The target is a fungal ferroxidase with this sequence: MDHLTEYLEEKLDELDVDGSDVEYSSGVLTVKLGDRGTYVINKQPPNKQIWLSSPISGPKRYDYDLDHRVWFYHRDGDLMHDLLNRELRELLGDETISVDLAEQED

The starting design is a 67-residue minibinder: SWAGLSPAERARVAFEAFAYGVLENYPDDATRRRIVAILLRVFPGLPLTEARYQEILAEAERRRRQQ

A model of the two together, with the target as the first chain:
């Protein structure tokens, strides 16, 4: 979560996105994109899940694939980093966005 | 479906997707309150009050009994 928070803070500042804000508090990452909407991402340690709300695609719960070290959605196998890259690139108009959600050792 | 929801309906659906899981997964009351407060600030943009927190707890209990 710390790497994602820092990456998004840097990107949103670089792009000078009006009304943007990134906050990580109590295990909840809030990514405000002004008029484009707000993402909420929260780890659920008891379930070993990440819960995500997208302003475009709504709420999803991701499970961890230990072998491939990725977060995936059980209904279609879509990966959380693929969803984030796809949606943020479109919302922000920046094809260089590349979110890395590799498991953190903490 | 998400695409067909009004902004108010989206806020409610998103809040509900997170809040009741928080109450089940975090038994500590202080942690519950902090997370619910964050969720309310985003969905729909309101401060947490004691009255609202008690309403959320009561609704969570009703949902648990229904399952």
């Amino acid at each position: 979560m710390d790497h994602l928070t820092e990456y998004l803070e840097e990107k949103l500042d670089e792009l000078d996105v009006d009304g943007s804000d990134v906050e990580y508090s109590s295990g909840v990452l809030t990514v405000k994109l002004g008029d484009r909407g707000t993402y909420v991402i929260n780890k659920q340690p008891p379930n070993k899940q990440i819960w995500l709300s997208s302003p475009i695609s709504g709420p999803k719960r991701y499970d961890y694939d230990l072998d491939h070290r990725v977060w995936f959605y059980h209904r279609d196998g879509d990966l959380m980093h693929d969803l984030l890259n796809r949606e943020l690139r479109e919302l922000l108009g920046d094809e260089t966005i590349s979110v890395d959600l590799a498991e953190q050792e903490d | 479906s998400w695409a067909g929801l009004s902004p108010a309906e989206r806020a409610r659906v998103a809040f509900e997707a997170f809040a009741y899981g928080v109450l089940e997964n975090y038994p500590d009351d202080a942690t519950r309150r902090r997370i619910v407060a964050i969720l309310l600030r985003v969905f729909p943009g309101l401060p947490l009050t004691e009255a609202r927190y008690q309403e959320i707890l009561a609704e969570a209990e009703r949902r648990r009994r229904q399952q």

The site is a face of the target's beta sheet, including Val28, Val40, Asn42, Trp51 and Ser53, together with an adjoining loop that leads to Pro59. Two binder helices lie against it, while the binder's Trp2 reaches the loop. All structures here are modeled, so read every effect on binding as a prediction rather than a measurement.

The first step makes the binder substitutions Val13Thr, Asn25Arg and Arg41Gly. Asn25 hydrogen-bonds to target Gln44 and rests against Pro46, while the other two only graze the target. Predicted affinity decreases sharply, and no reliable pose emerges. Arginine may be too long here, or glycine may loosen the second helix.

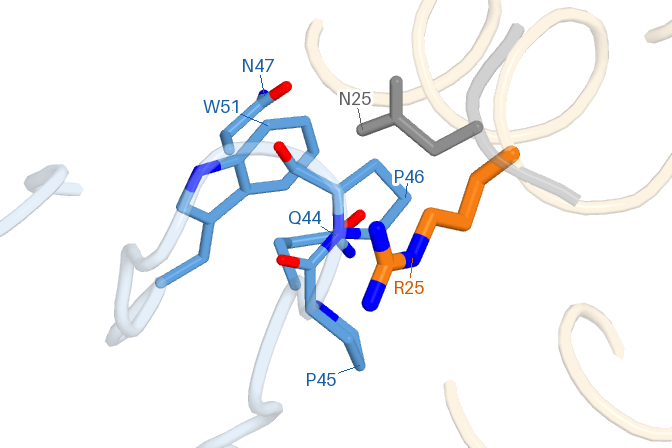
Asn25Arg is overlaid on the earlier pose, with the old side chain gray, the new one orange and target residues, including Gln44 and Pro46, blue. These views use one predicted model apiece and draw its polar contacts as dashes; some don't hold up in repeat predictions, and the text doesn't count them.

Returning to the start, the next step combines Asn25Leu, Leu39Ile and Val42Thr. Besides Asn25's bond, this involves Leu39's faint contact with target Val40 and Val42's packing against target Thr38 and Val40. The calculation strongly disfavors the set and cannot place it confidently. Leucine's inability to form that hydrogen bond may contribute.

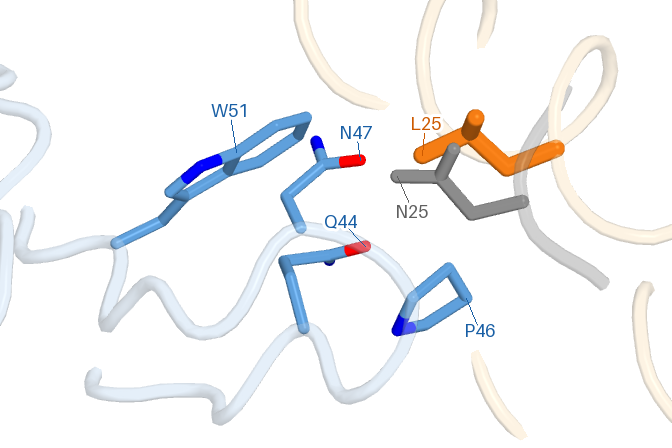
Asn25Leu is superposed on the earlier pose near target Gln44 and Pro46.

Ala17Leu, Asn25Val and Ile35Tyr replace residues touching target Pro59, Gln44 and Val28, respectively. The result is a poorer predicted binder. Leu17 adds packing against target Arg61, and Tyr35 trades Val28 for the target's Ser26 backbone, but hydrogen bonds to target Gln44, Lys43 and Ile56 disappear. These losses probably outweigh the gains.

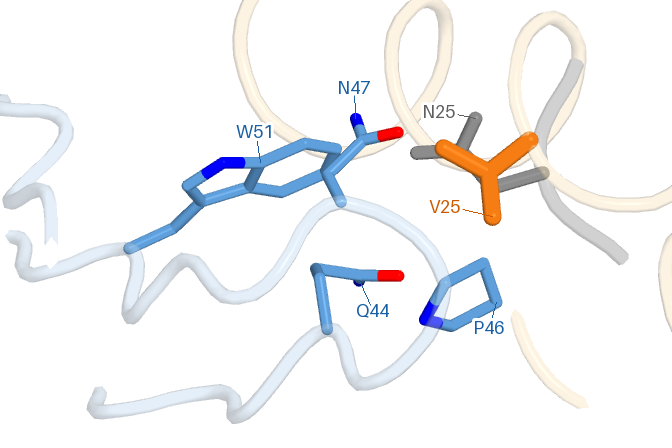
Asn25Val is shown beside target Gln44 and Pro46.

Leu39Phe, tried alone, enlarges a side chain that just reaches target Val40. It is predicted to impair binding, and the pose becomes uncertain. The ring may lack room among its present neighbors.

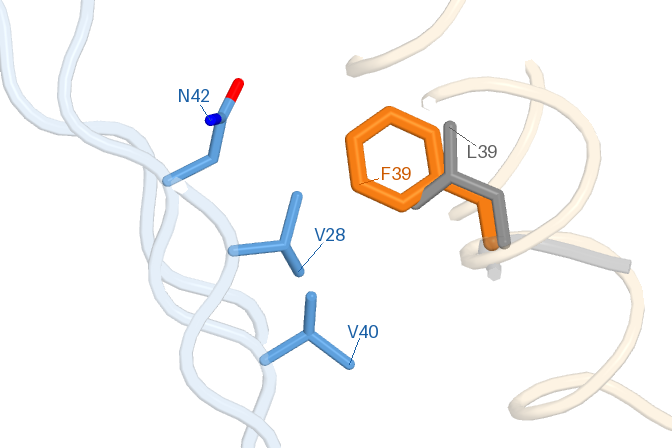
Leu39Phe appears with target Val28, Val40 and Asn42.

Next come Gly21Ile, Tyr26His and Val42Asn. Gly21 skims target Gln44 and Trp51, Tyr26 bonds to the target's Lys43 backbone, and Val42 sits on the sheet. Predicted affinity falls steeply, with no dependable pose. Crowding at position 21 or a polar amide against target Val40 could be responsible.

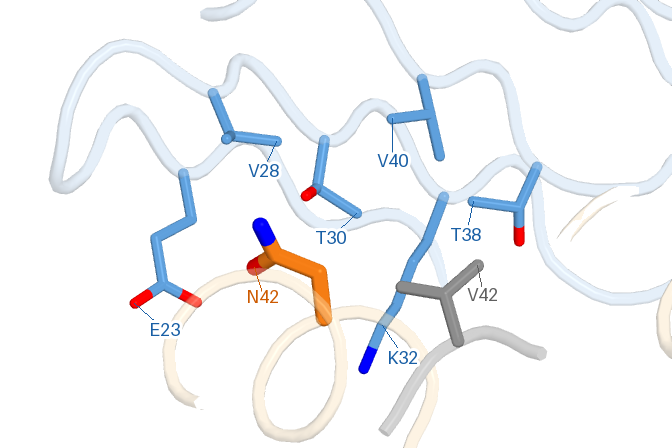
Val42Asn is laid onto the earlier pose by target Thr38 and Val40.

Arg34His changes a residue that brushes target Ser26. Predicted binding is essentially unchanged, so the start remains the best design so far. His34 gains a hydrogen bond to target Ser25 while binder Ile38 loses contact with that serine, perhaps an even trade.

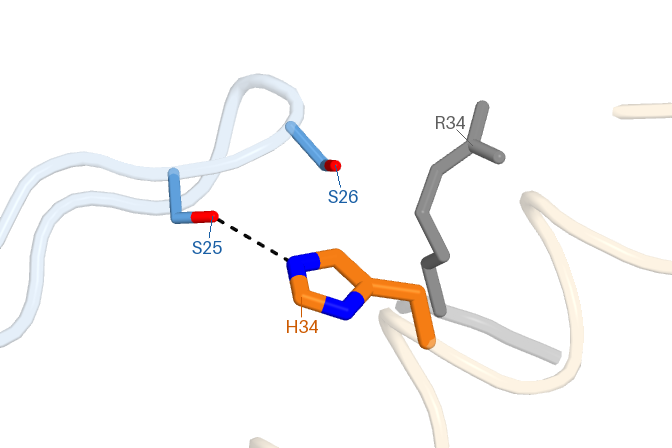
Arg34His is shown with target Ser25 and Ser26.

Phe18Ser, Asn25Phe and Phe43Val follow. Phe18 covers target Val40, Asn42, Trp51, Leu52 and Ser53, Asn25 meets target Gln44, and Phe43 also leans on Val40. This is a much poorer predicted binder, without a settled pose. Shrinking both aromatic residues probably strips away central hydrophobic packing.

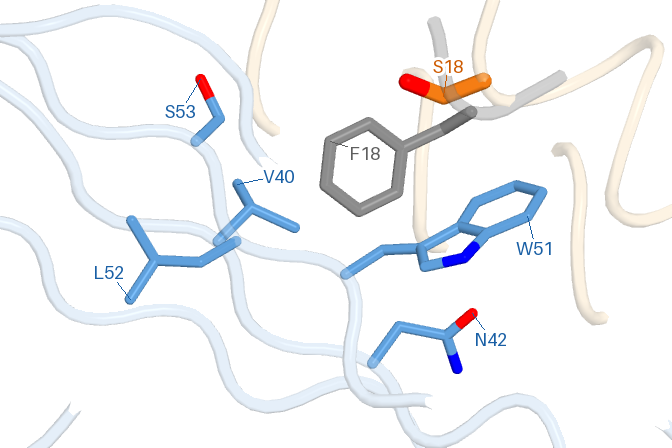
Phe18Ser is overlaid on the earlier pose near target Val40, Trp51 and Ser53.

Another step pairs Ala14Leu, at a glancing contact with target Ser53, with Leu39Ala and Phe43Pro, both beside target Val40. It is heavily disfavored by the calculation and yields no trustworthy complex. The smaller side chains may leave Val40 poorly covered.

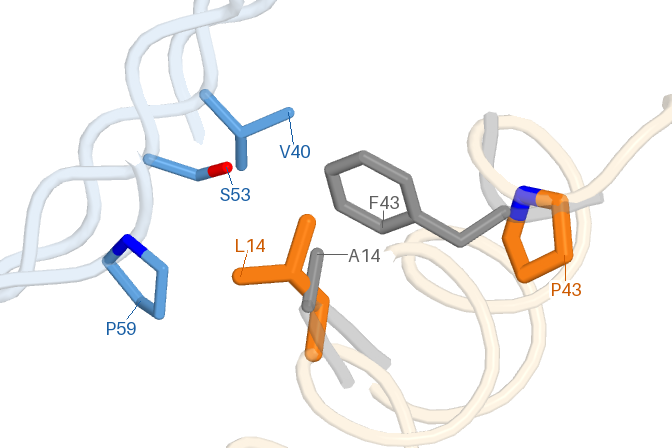
Ala14Leu and Phe43Pro are superposed on the earlier pose with target Val40, Ser53 and Pro59.

Phe18Met alone exchanges the ring lying over target Val40 and Trp51 for a flexible, unbranched side chain. Predicted affinity increases, making this the best design so far. Met18 gives up target Asn42 but keeps Val40, Trp51, Leu52 and Ser53. With no new partner to explain the gain, a plausible inference is that methionine fits the same hydrophobic surface with less strain.

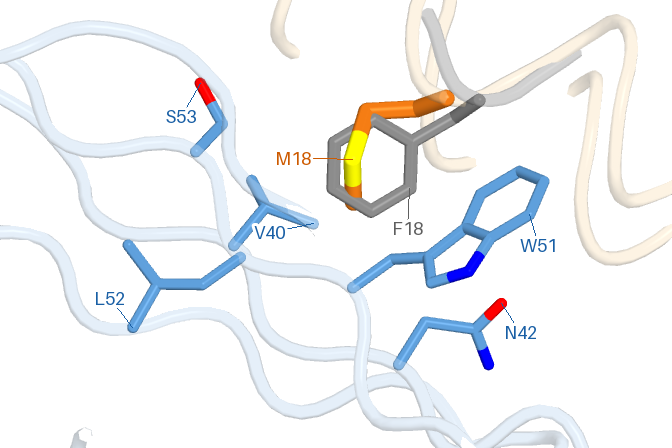
Phe18Met is shown against target Val40, Asn42, Trp51, Leu52 and Ser53.

From this new design come Val13Met, Met18Ala and Leu39Met, altering that central contact and two marginal ones. They are predicted to diminish binding greatly, and the placement is unreliable. Alanine is probably too short to span the surface methionine covers.

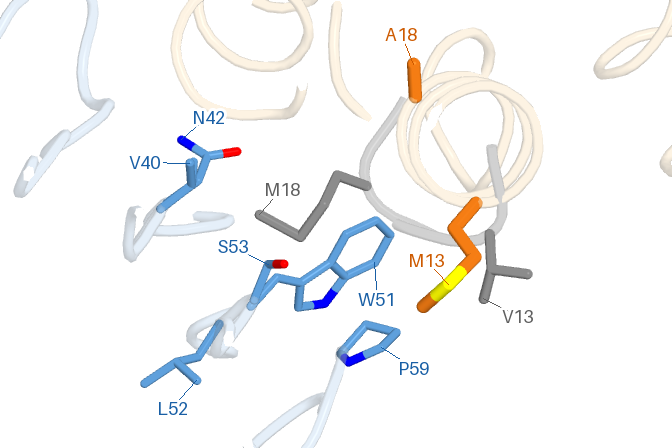
Met18Ala and Val13Met are laid onto the earlier pose near target Val40, Trp51 and Pro59.

Leu39Met is then tested alone at the edge of target Val40, with Met18 retained. Predicted affinity again drops sharply, with no clear pose. This substitution could therefore account for much of the previous loss, and hydrophobicity alone seems insufficient at position 39.

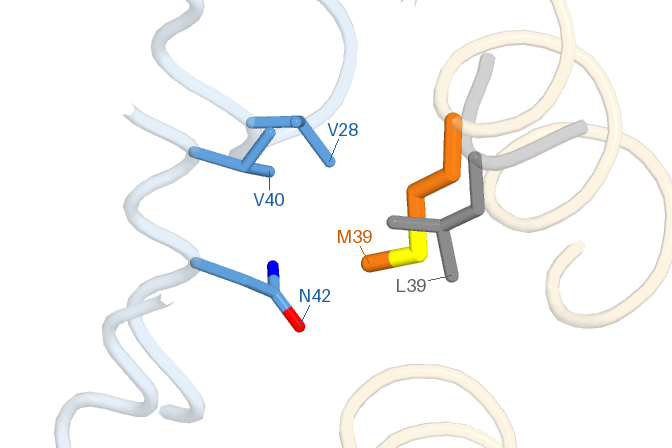
Leu39Met appears beside target Val28, Val40 and Asn42.

Arg34Glu reverses the charge of a residue that now hydrogen-bonds to target Ser26. The calculation is about neutral, and arginine stays. Glutamate bonds to the same serine, suggesting that charge matters little here.

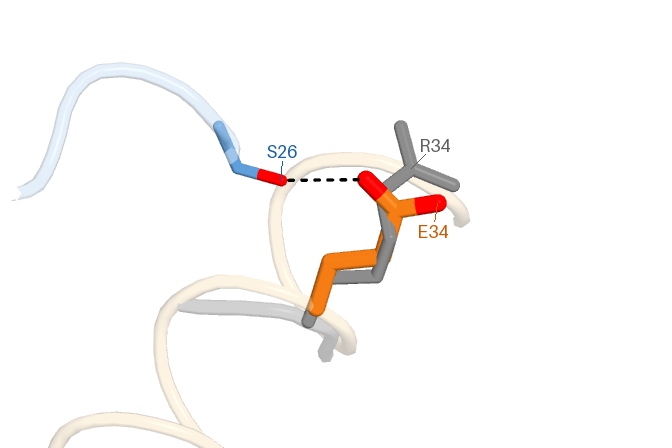
Arg34Glu is shown next to target Ser26.

The next step makes Trp2Phe, Ala17Gln and Phe43Leu. Trp2 bonds to the backbone of target Pro55 and Ile56, Ala17 touches target Pro59, and Phe43 covers target Val40 and Ser53. The combination is predicted to impair binding. Phe2 still lies along the loop but loses the hydrogen bonds, Gln17 keeps Pro59, and Leu43 no longer reaches Ser53. Removing tryptophan's ring NH donor is one likely cost.

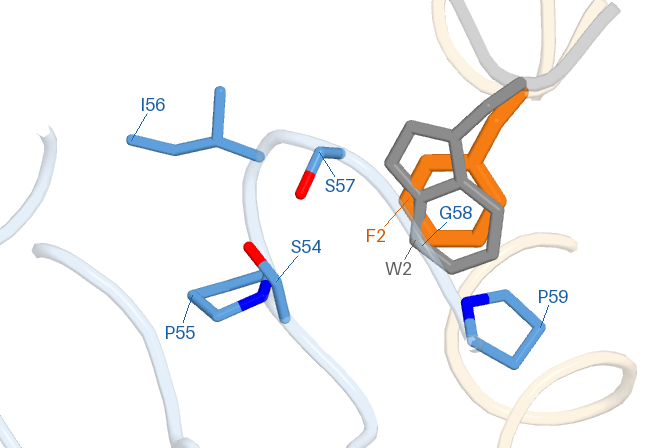
Trp2Phe is shown along target residues Ser54 to Pro59.

Trp2Thr and Ala17Ile revisit the contacts around target Pro59, joined by Ile38Tyr, where isoleucine rests on target Ser25 and Val28. The variant is a far poorer predicted binder and cannot be positioned with confidence. Threonine may cover too little of the loop, although either larger replacement could also interfere.

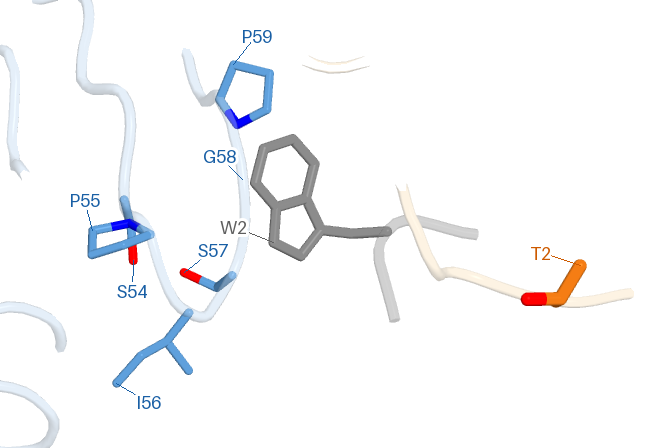
Trp2Thr is overlaid on the earlier pose beside target Ser54 to Pro59.

Glu24Leu, Leu39Phe and Pro47Glu are introduced together, still alongside Met18. Leu39 grazes target Val40, and the other two have no lasting target contact. The set is predicted to boost binding greatly and becomes the best design so far. Phe39 packs against target Val28 and Val40, binder Gly21 forms a backbone hydrogen bond to target Trp51, and binder Val22 meets target Asn42 and Trp51. Contacts with target Ser26, Lys43 and Pro46 are lost.

Leu39Phe was disfavored when the binder had Phe18, so the slimmer Met18 may make room for its ring. Leu24 and Glu47 still make no steady contact, but they could act indirectly, and the credit belongs to the set.

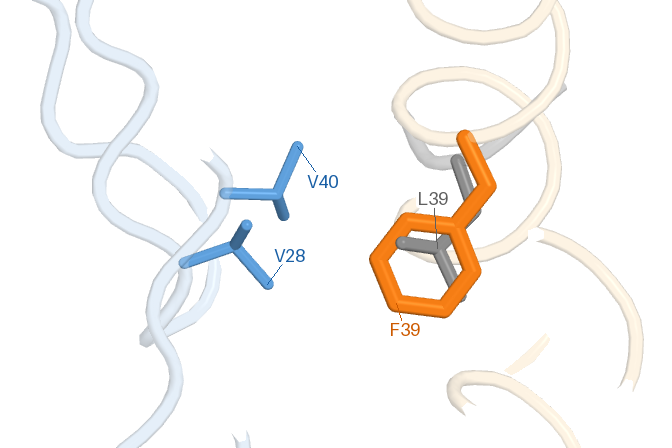
Leu39Phe is shown with target Val28 and Val40.

With all three carried forward, the following step adds Trp2Thr, Ile38Thr and Arg41Tyr. Trp2 holds the target loop, Ile38 touches target Ser25 and Val28, and Arg41 now forms a salt bridge with target Glu23, though close to the like charge of target Lys32. Predicted affinity decreases steeply, leaving no credible pose. Reduced packing and the loss of the charge pair may both matter.

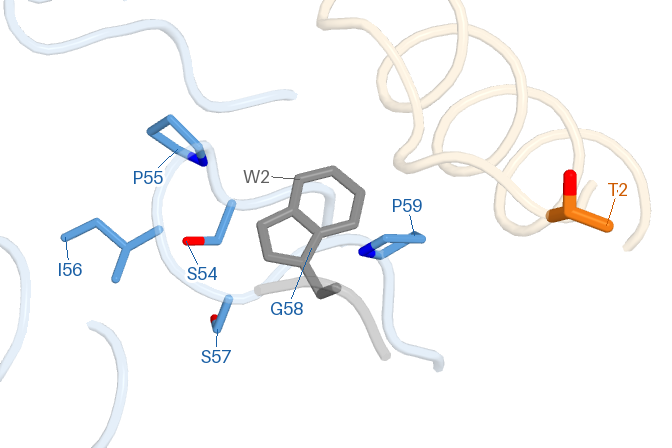
Trp2Thr is superposed on the earlier pose along target Ser54 to Pro59.

Ala14Leu, Met18Phe and Phe39Asp change a light contact with target Ser53 and Pro59 and two side chains sharing target Val40. The calculation strongly disfavors them, and the pose is unresolved. Burying aspartate's charge against two valines would probably be costly.

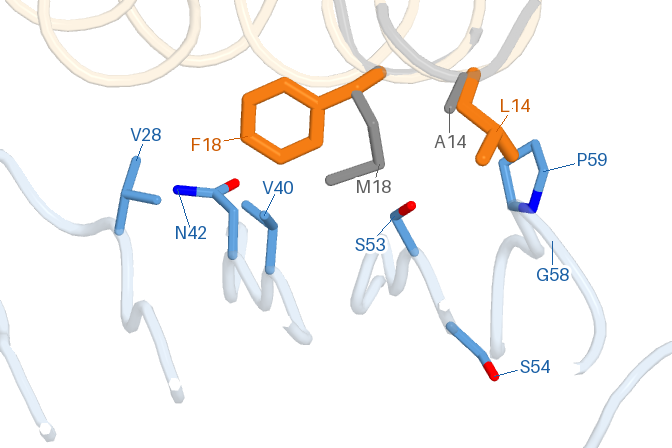
Met18Phe and Ala14Leu are laid onto the earlier pose near target Val40, Ser53 and Pro59.

Ala17Ser, Phe39Tyr and Phe43Tyr each add a hydroxyl, the first by target Pro59 and the others over target Val40. They are predicted to diminish binding substantially. The new residues hydrogen-bond to target Arg61 (through the backbone), Asn42 and Ser53, respectively, but binder Gly21 and Val22 lose their recent contacts, and Tyr43 leaves Val40. The added bonds apparently do not repay the disrupted fit.

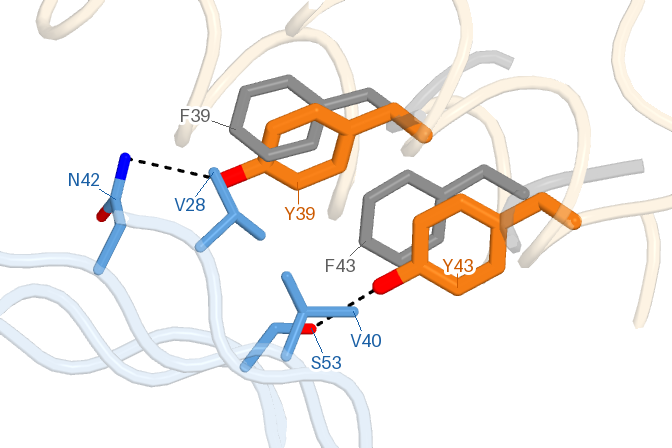
Phe39Tyr and Phe43Tyr appear with target Val28, Val40, Asn42 and Ser53.

Met18Lys, Arg34Ala and Phe43Met replace two residues covering target Val40 and Ser53, plus the arginine near target Ser26. Predicted affinity is much lower, with no convincing pose. A charged lysine in the hydrophobic center is a plausible cause, though it is not tested alone.

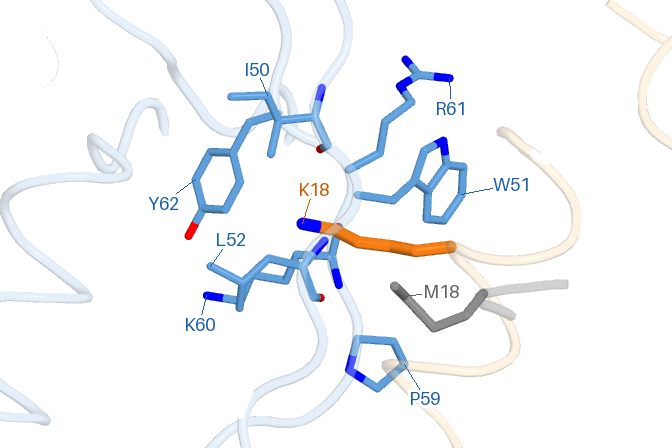
Met18Lys is overlaid on the earlier pose near target Trp51, Leu52 and Arg61.

The best design overall carries Phe18Met, Glu24Leu, Leu39Phe and Pro47Glu. It has a confidently modeled interface and is a far better predicted binder than the start: SWAGLSPAERARVAFEAMAYGVLLNYPDDATRRRIVAIFLRVFPGLELTEARYQEILAEAERRRRQQ

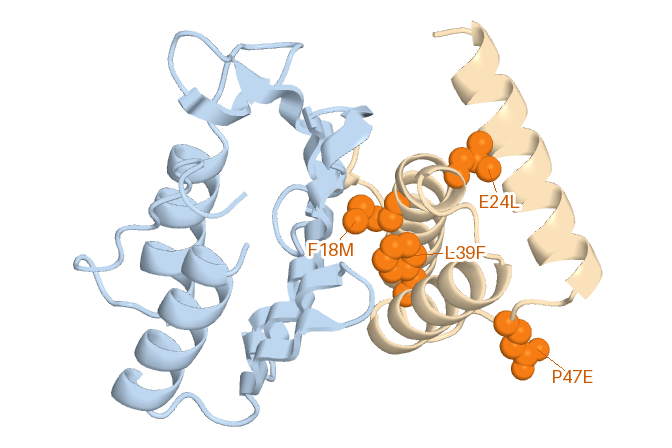
The final complex shows the target in pale blue and the binder in pale orange, with substituted side chains as orange spheres.

Against this target, the predictions favor a closely fitted hydrophobic cover for its Val28, Val40 and Trp51. On the binder, that means flexible Met18 together with aromatic Phe39 and Phe43, surrounded by aliphatic Val22, Ile35, Ile38 and Val42. They also favor keeping Trp2 to pack against and hydrogen-bond to the target loop, small residues at 17 and 21, and Asn25, Tyr26 and Arg41 facing target Gln44, Asn42 and Glu23. Binder position 34 tolerates either charge.

The patterns to avoid, inferred mostly from combined substitutions, are shrinking Trp2 or Phe43, putting charges or hydroxyls over the target's valines, and trading central packing for extra hydrogen bonds. Positions 18 and 39 are best chosen together, since the side chain favored at one appears to depend on its neighbors.